Scientist: The target is the DUF2513 domain-containing protein from Succinivibrio.

Target sequence: MKRDWKIIQEILCAIEDNKVKMHWEQIPESEQKNVLLHYELLKESELITNYELVSDMDDDGKCTYHPNFLPQSPNVPGIRMTMKGYDLLEVLRDQTLWNRILSKAKSLGVKLTYEFIVQAIPVIYKTMM

Starting minibinder: SIRALIAKFRAYLRENQSRLRRYQELARMEGGPIREEIEEEIEVIKRKIRRAQRKIRELEAQL

A model of the two together, with the target as the first chain:
């Protein structure tokens, strides 16, 4: 699976806008597995929480998967962003900051990873003036 | 094999039985439209459980 920061931004936007179900329903079948893998990546990175990956099994025992999105309330903590998730979304939406992060990764010859983004933010803020 | 397939459906059954218990607890904590959405998922889970139980019985009859 290749990390796609546009997919990540779309997922985080959908969560922020409480439109996860609608966004999922618009995902073409050919892209569903890749989008689910991005949900798993975001959960593993503690950027989102409280979703579950649900399996459907056919008569031959073959599994397909989809996310199960519970509604949000104080008692039912549906899928939501953590503070880290909100911070990342802010970066992804800030075209100037995002472009500087991309440029820094390119100049250093490193892969653009979540950890690079997190480590780069305070450095870039110190030099943005 | 039939035994391997039975094992897959038994794992699927256990997964959905666990989900059912969890969703029933969540539903008791909510009301209005939120409870209604949770209860709709509960009915989906119940259908999966019944289907898995039926499939396991059918496969066991073939042993």
């Amino acid at each position: 699976m290749k990390r796609d920061w546009k997919i990540i931004q779309e997922i985080l936007c959908a969560i922020e806008d409480n439109k996860v179900k609608m966004h999922w329903e618009q995902i073409p079948e050919s892209e569903q597995k890749n989008v689910l893998l991005h949900y798993e990546l975001l959960k593993e990175s503690e950027l989102i929480t409280n979703y579950e990956l649900v399996s459907d099994m056919d008569d031959d025992g073959k599994c397909t998967y989809h996310p199960n999105f519970l509604p949000q309330s104080p008692n039912v903590p549906g899928i939501r962003m953590t503070m880290k998730g909100y911070d990342l979304l802010e970066v992804l939406r800030d075209q100037t900051l995002w472009n500087r992060i991309l440029s820094k990764a390119k100049s250093l010859g490193v892969k653009l990873t979540y950890e690079f983004i997190v480590q780069a933010i305070p450095v870039i803020y110190k030099t943005m003036m | 094999s039939i035994r391997a397939l039975i094992a897959k459906f038994r794992a699927y059954l256990r997964e959905n039985q666990s989900r059912l218990r969890r969703y029933q607890e969540l539903a008791r904590m909510e009301g209005g439209p939120i409870r209604e959405e949770i209860e709709e998922e509960i009915e989906v889970i119940k259908r999966k459980i019944r289907r898995a139980q039926r499939k396991i019985r059918e496969l066991e009859a073939q042993l």

Every structure and outcome here is a computed prediction, with nothing measured in a laboratory.

What happens with E to A at position 25 and M to Q at position 29, in the binder's first helix?

Colleague: The predicted effect is strongly positive, making this the running best. Position 25 has no stable contact either way, and Q29 only grazes target N75, which M29 packed against and hydrogen-bonded. Elsewhere, binder F9 gains target G61 and binder Y12 bonds to the backbone of target M57, while other contacts disappear. Neither substitution clearly explains the gain.

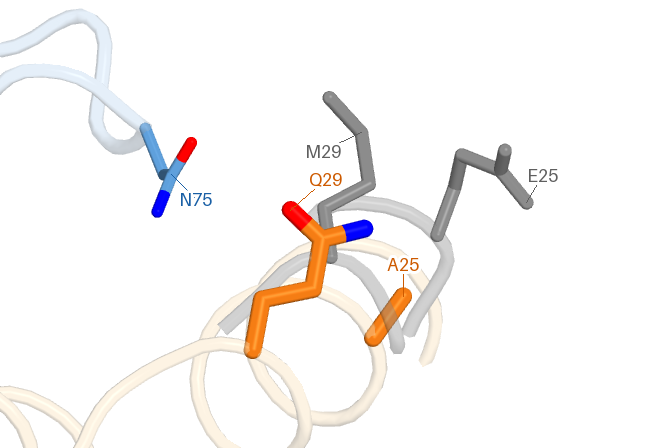
M to Q at 29 near target N75, and E to A at 25, with old side chains gray, new ones orange and target residues blue. These views use one predicted model apiece and draw its polar contacts as dashes; the description keeps to bonds found in a majority of the models.

Scientist: Y to V at position 12, and R to E at position 51 in the second helix?

Colleague: This mutant scores far below the running best, with no reliable placement. Y12 lay against target D56 and M57, and R51 formed a salt bridge with target D59. Valine lacks tyrosine's reach, and glutamate may repel that acidic stretch.

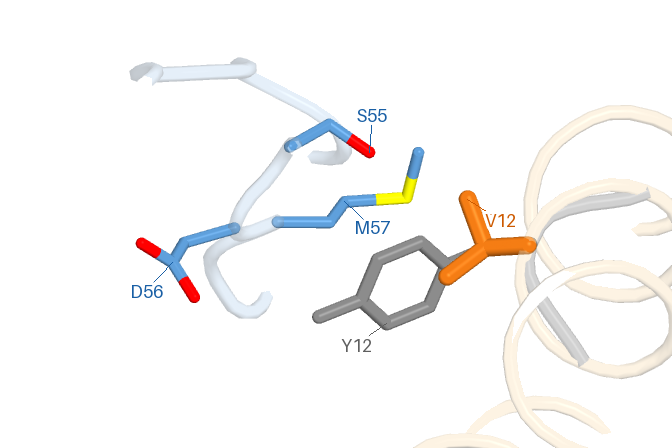
Y to V at 12, overlaid on the earlier pose, with target S55, D56 and M57.

Scientist: E to L at position 15 and R to F at position 22, both in helix one?

Colleague: They are predicted to be very damaging, leaving the binding arrangement uncertain. E15 hydrogen-bonded to target S55, which leucine's side chain cannot do, and R22 brushed target E52. Hydrophobic replacements may suit these polar neighbors poorly.

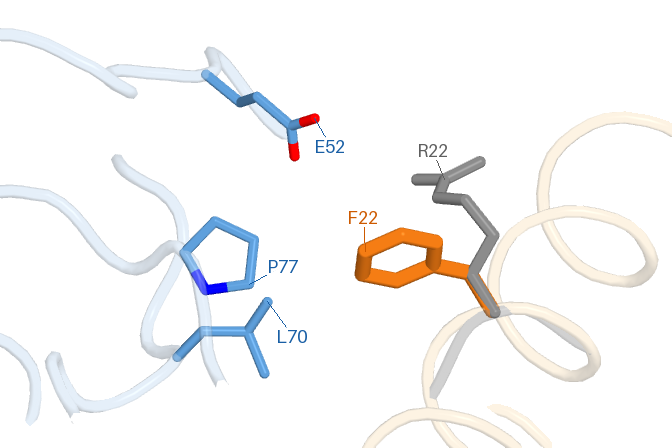
R to F at 22, overlaid on the earlier pose, with target E52, L70 and P77.

Scientist: How about L to M at position 5, E to K at 15, R to L at 19 and Q to N at 29?

Colleague: That mutant is predicted to bind worse. M5 rests more fully on target D60, but the other three positions lose their hold on target S55, V54 and N75, respectively. Those losses plausibly outweigh the gain.

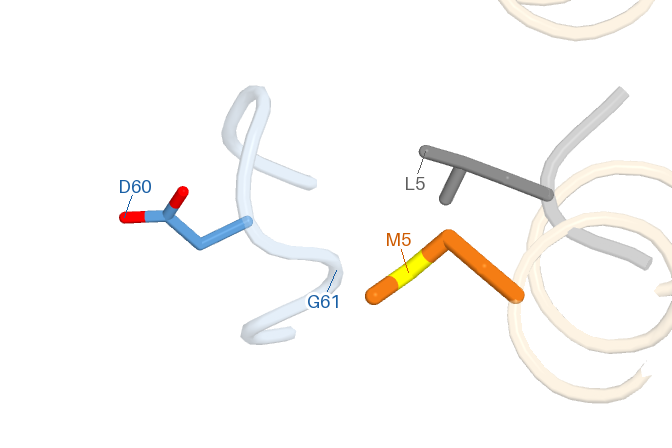
L to M at 5, with target D60 and G61.

Scientist: F to M at position 9, and I to F at position 34 in helix two?

Colleague: The predicted effect is negative. F9 covered target M57, D59 and G61, whereas methionine keeps only M57, perhaps for want of a broad, flat ring. F34 retains target P71 but loses S73.

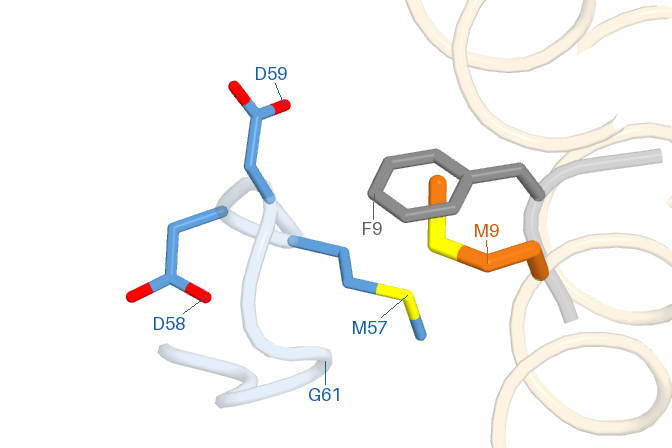
F to M at 9, with target M57, D58, D59 and G61.

Scientist: K to R at position 8 with R to F at position 51?

Colleague: It scores much lower, and no dependable pose emerges. Position 8 keeps its charge and only skimmed the target before. I suspect F51 more, since it cannot reproduce arginine's bonds to target D59 and the M57 backbone.

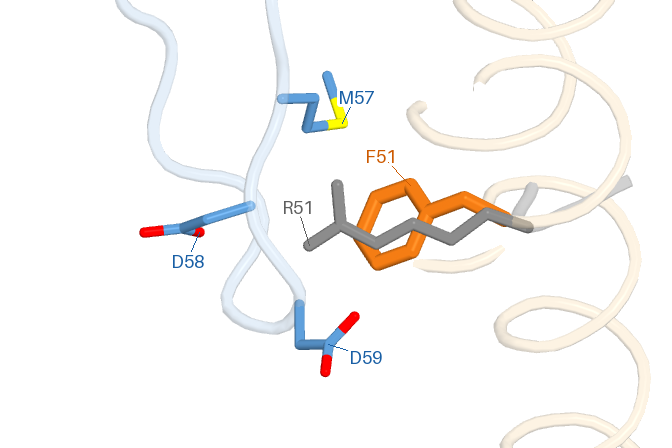
R to F at 51, overlaid on the earlier pose, with target M57, D58 and D59.

Scientist: R to H at position 51 with R to M at position 54?

Colleague: The pair is predicted to be advantageous and becomes the running best. H51 hydrogen-bonds to target D59 in place of arginine's salt bridge and backbone bond, so a full positive charge seems unnecessary. Binder position 54 stays clear of the target, while binder E41 gains target F69. The credit cannot be divided.

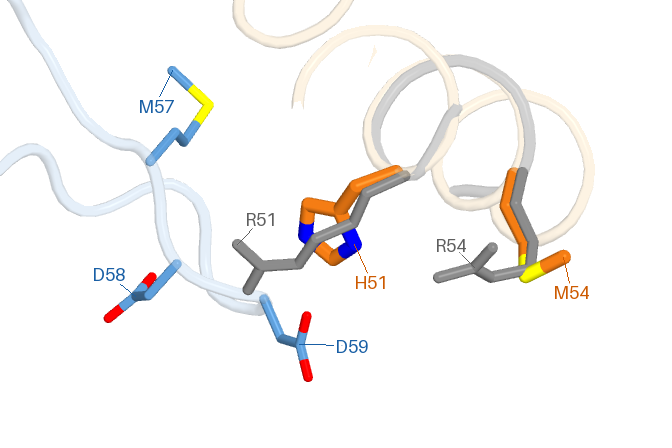
R to H at 51 and R to M at 54, with target M57, D58 and D59.

Scientist: K to Y at position 8, Y to S at 23, E to Y at 37 and K to T at 48?

Colleague: Predicted binding is far worse, without a convincing pose. The two lysines bonded to the target backbone at G61 and S55, while Y23 and E37 leaned on target L70 and P71. With both helices disturbed, no single cause stands out.

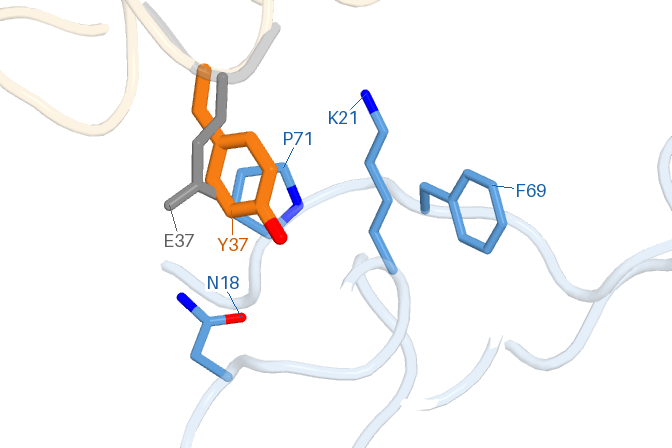
E to Y at 37, overlaid on the earlier pose, with target N18, K21, F69 and P71.

Scientist: F to I at position 9 and E to Q at position 37?

Colleague: This falls well below the running best. Q37 still meets target P71, but isoleucine, like methionine, touches only target M57 and gives up D59 and G61. That again suggests phenylalanine's shape matters.

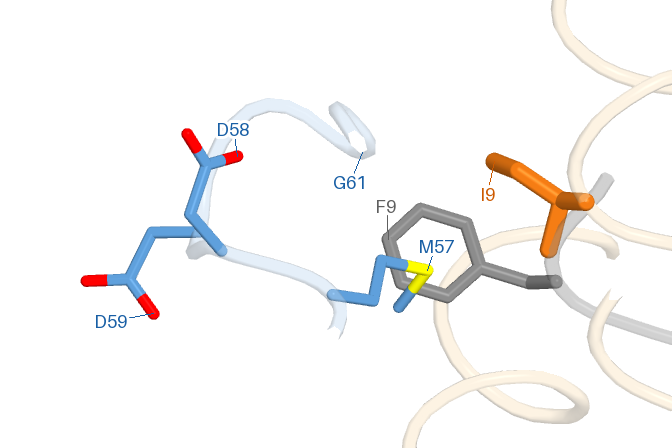
F to I at 9, with target M57, D58, D59 and G61.

Scientist: F to Y at position 9, Y to L at 23, I to L at 38 and E to M at 40?

Colleague: The predicted effect is sharply negative, and the placement is unresolved. Y9 keeps the ring but adds a hydroxyl that may not fit. The others alter packing on target L70, P71 and V76 and remove the charge that paired with target K21, so tyrosine alone cannot be blamed.

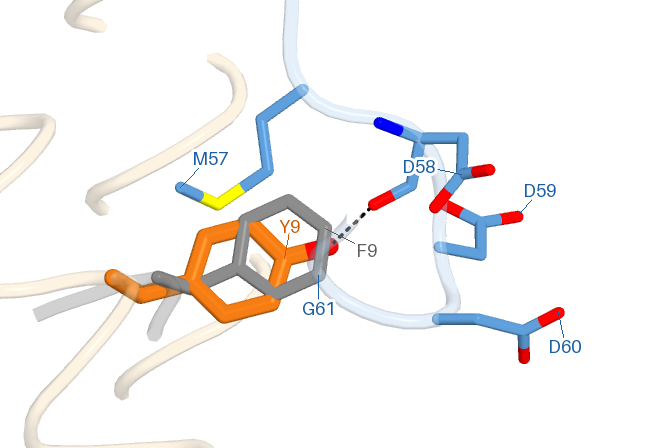
F to Y at 9, with target residues M57 through G61.

Scientist: L to Y at position 26 in helix one, with I to N at position 34?

Colleague: They are predicted to be tolerated, with little change, so the running best stands. Tyrosine covers the same hydrophobic target patch as leucine: L70, V76 and P77. N34 loses target S73 but keeps P71, suggesting this position can be polar.

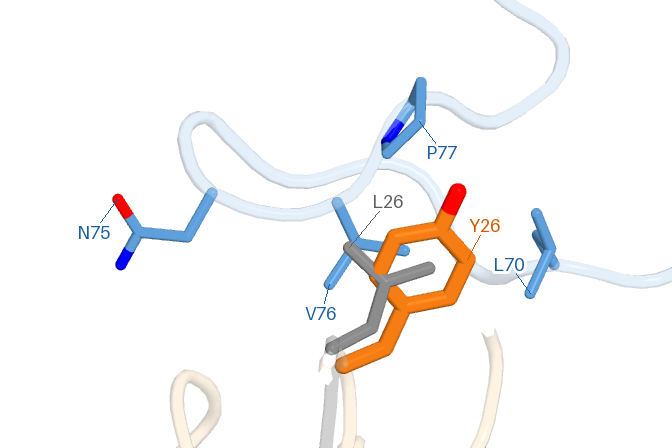
L to Y at 26, with target L70, N75, V76 and P77.

Scientist: K to L at position 8, E to S at 30, E to K at 37 and K to R at 48?

Colleague: This mutant scores far lower and docks differently. L8 now meets target V91, I117 and I121, while the other three lose their contacts, including the hydrogen bond from E30, in the binder's loop, to target S73. Weakening the original interface while adding an exposed leucine may favor another surface.

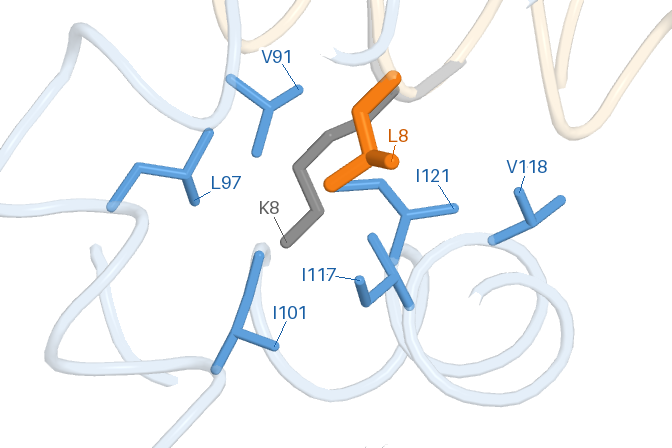
K to L at 8, with the old binder overlaid on the new pose, and target V91, I117 and I121.

Scientist: R to Q at position 10, with L to Y at position 26?

Colleague: The predicted effect is about neutral, and neither is kept. Position 10 makes no lasting target contact, and Y26 again preserves leucine's packing partners.

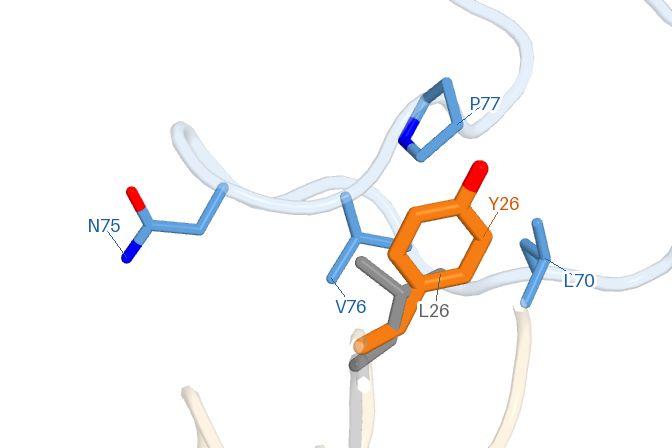
L to Y at 26, with target L70, N75, V76 and P77.

Scientist: L to Y at position 26, E to A at 36, E to A at 40 and M to R at 54?

Colleague: This is predicted to bind better and becomes the running best. Y26 keeps the same partners, positions 36 and 54 remain uninvolved, and A40 loses the salt bridge to target K21. Binder H51 now bonds to the target's M57 backbone and packs on D59. Alanine favors helices, and shedding negative charge may suit this acidic site, but neither idea is isolated.

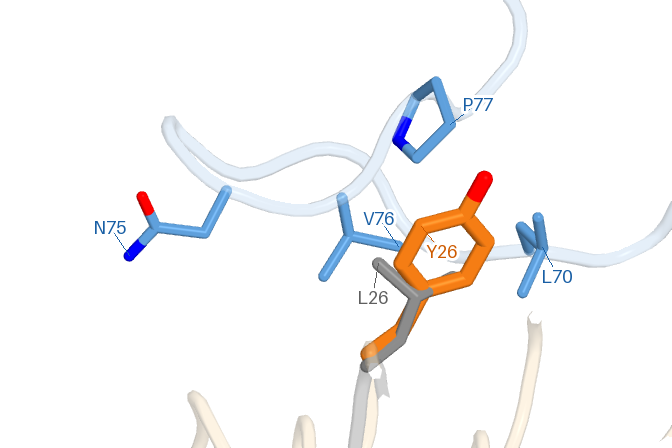
L to Y at 26, with target L70, N75, V76 and P77.

Scientist: S to A at position 18, P to K at 33, I to N at 34 and H to F at 51?

Colleague: The set is predicted to be severely damaging, with no trustworthy pose. S18 and P33 had no regular target partners, and N34 was tolerated earlier. Suspicion falls on F51, which lacks histidine's hydrogen-bonding nitrogens, though losing proline could also change the start of helix two.

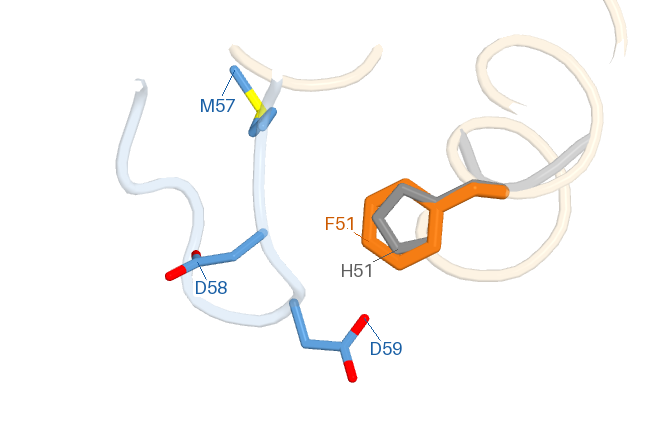
H to F at 51, overlaid on the earlier pose, with target M57, D58 and D59.

Scientist: E to D at position 30 and I to V at position 38?

Colleague: They score far below the running best. D30 still bonds to target S73 but loses V76. I38 nestled against target L70, P71 and V76, whereas valine just brushes L70. Each side chain loses only one carbon, yet reach appears important here.

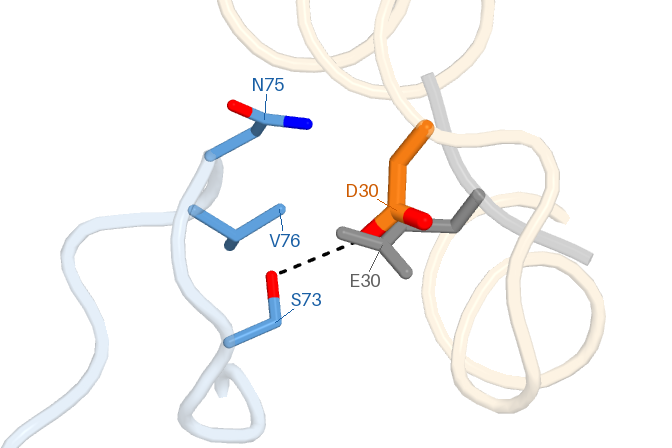
E to D at 30, with target S73, N75 and V76.

Scientist: I to D at position 38 and E to I at position 41?

Colleague: Binding is predicted to be much worse, with no settled arrangement. Aspartate would put a charge against that hydrophobic patch. E41 paired with target K21 and packed on F69, and isoleucine cannot supply the salt bridge.

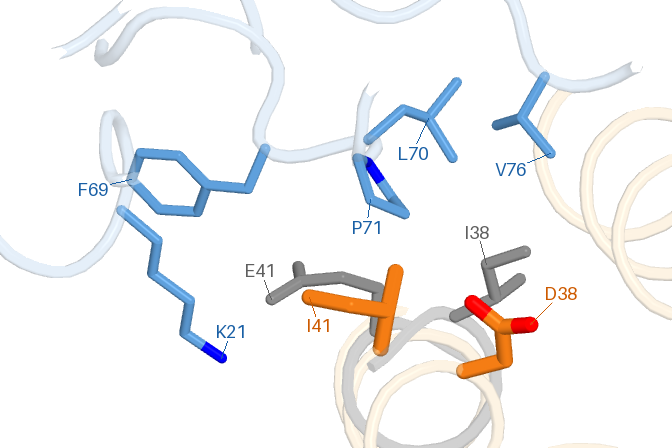
E to I at 41 and I to D at 38, overlaid on the earlier pose, with target K21, F69, L70, P71 and V76.

Scientist: E to D at position 41 and H to I at position 51?

Colleague: The predicted effect is strongly negative. D41 keeps the charge but loses target K21 and F69, probably because it is too short. I51 loses the bond to the target's M57 backbone and scarcely reaches D59.

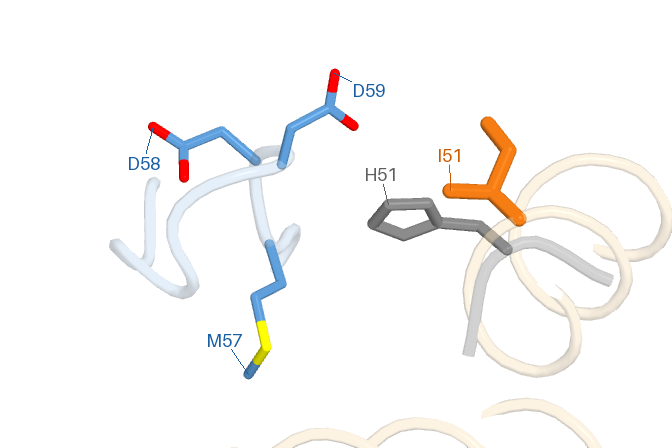
H to I at 51, with target M57, D58 and D59.

Scientist: Which design comes out best overall?

Colleague: The one carrying A25, Y26, Q29, A36, A40 and H51, which scores far above the start and has a confidently predicted interface.

Its sequence: SIRALIAKFRAYLRENQSRLRRYQAYARQEGGPIRAEIEAEIEVIKRKIRHAQRKIRELEAQL

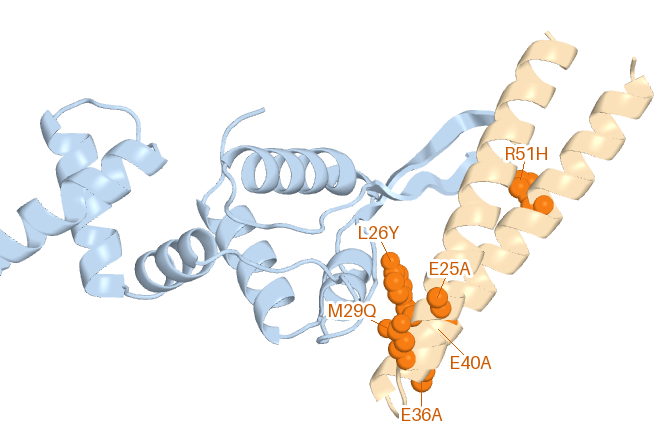
The final complex, target pale blue and binder pale orange, with side chains that differ from the start as orange spheres.

Scientist: What does this target want from a binder?

Colleague: The predictions favor covering two regions, although grouped substitutions make each preference an inference. Along the target's acidic stretch around M57, they favor binder F9 and Y12 for aromatic packing, lysines at 8 and 48 for backbone bonds, and a hydrogen-bond donor at 51, either histidine or arginine.

Around target L70, P71 and V76, they favor binder Y23, leucine or tyrosine at 26, and isoleucine at 38. Glutamates at binder positions 30 and 41 provide the reach to bond with target S73 and K21 while packing nearby.

They argue against replacing F9, putting an acidic or purely hydrophobic residue at 51, adding charge at 38, or shortening 30, 38 and 41.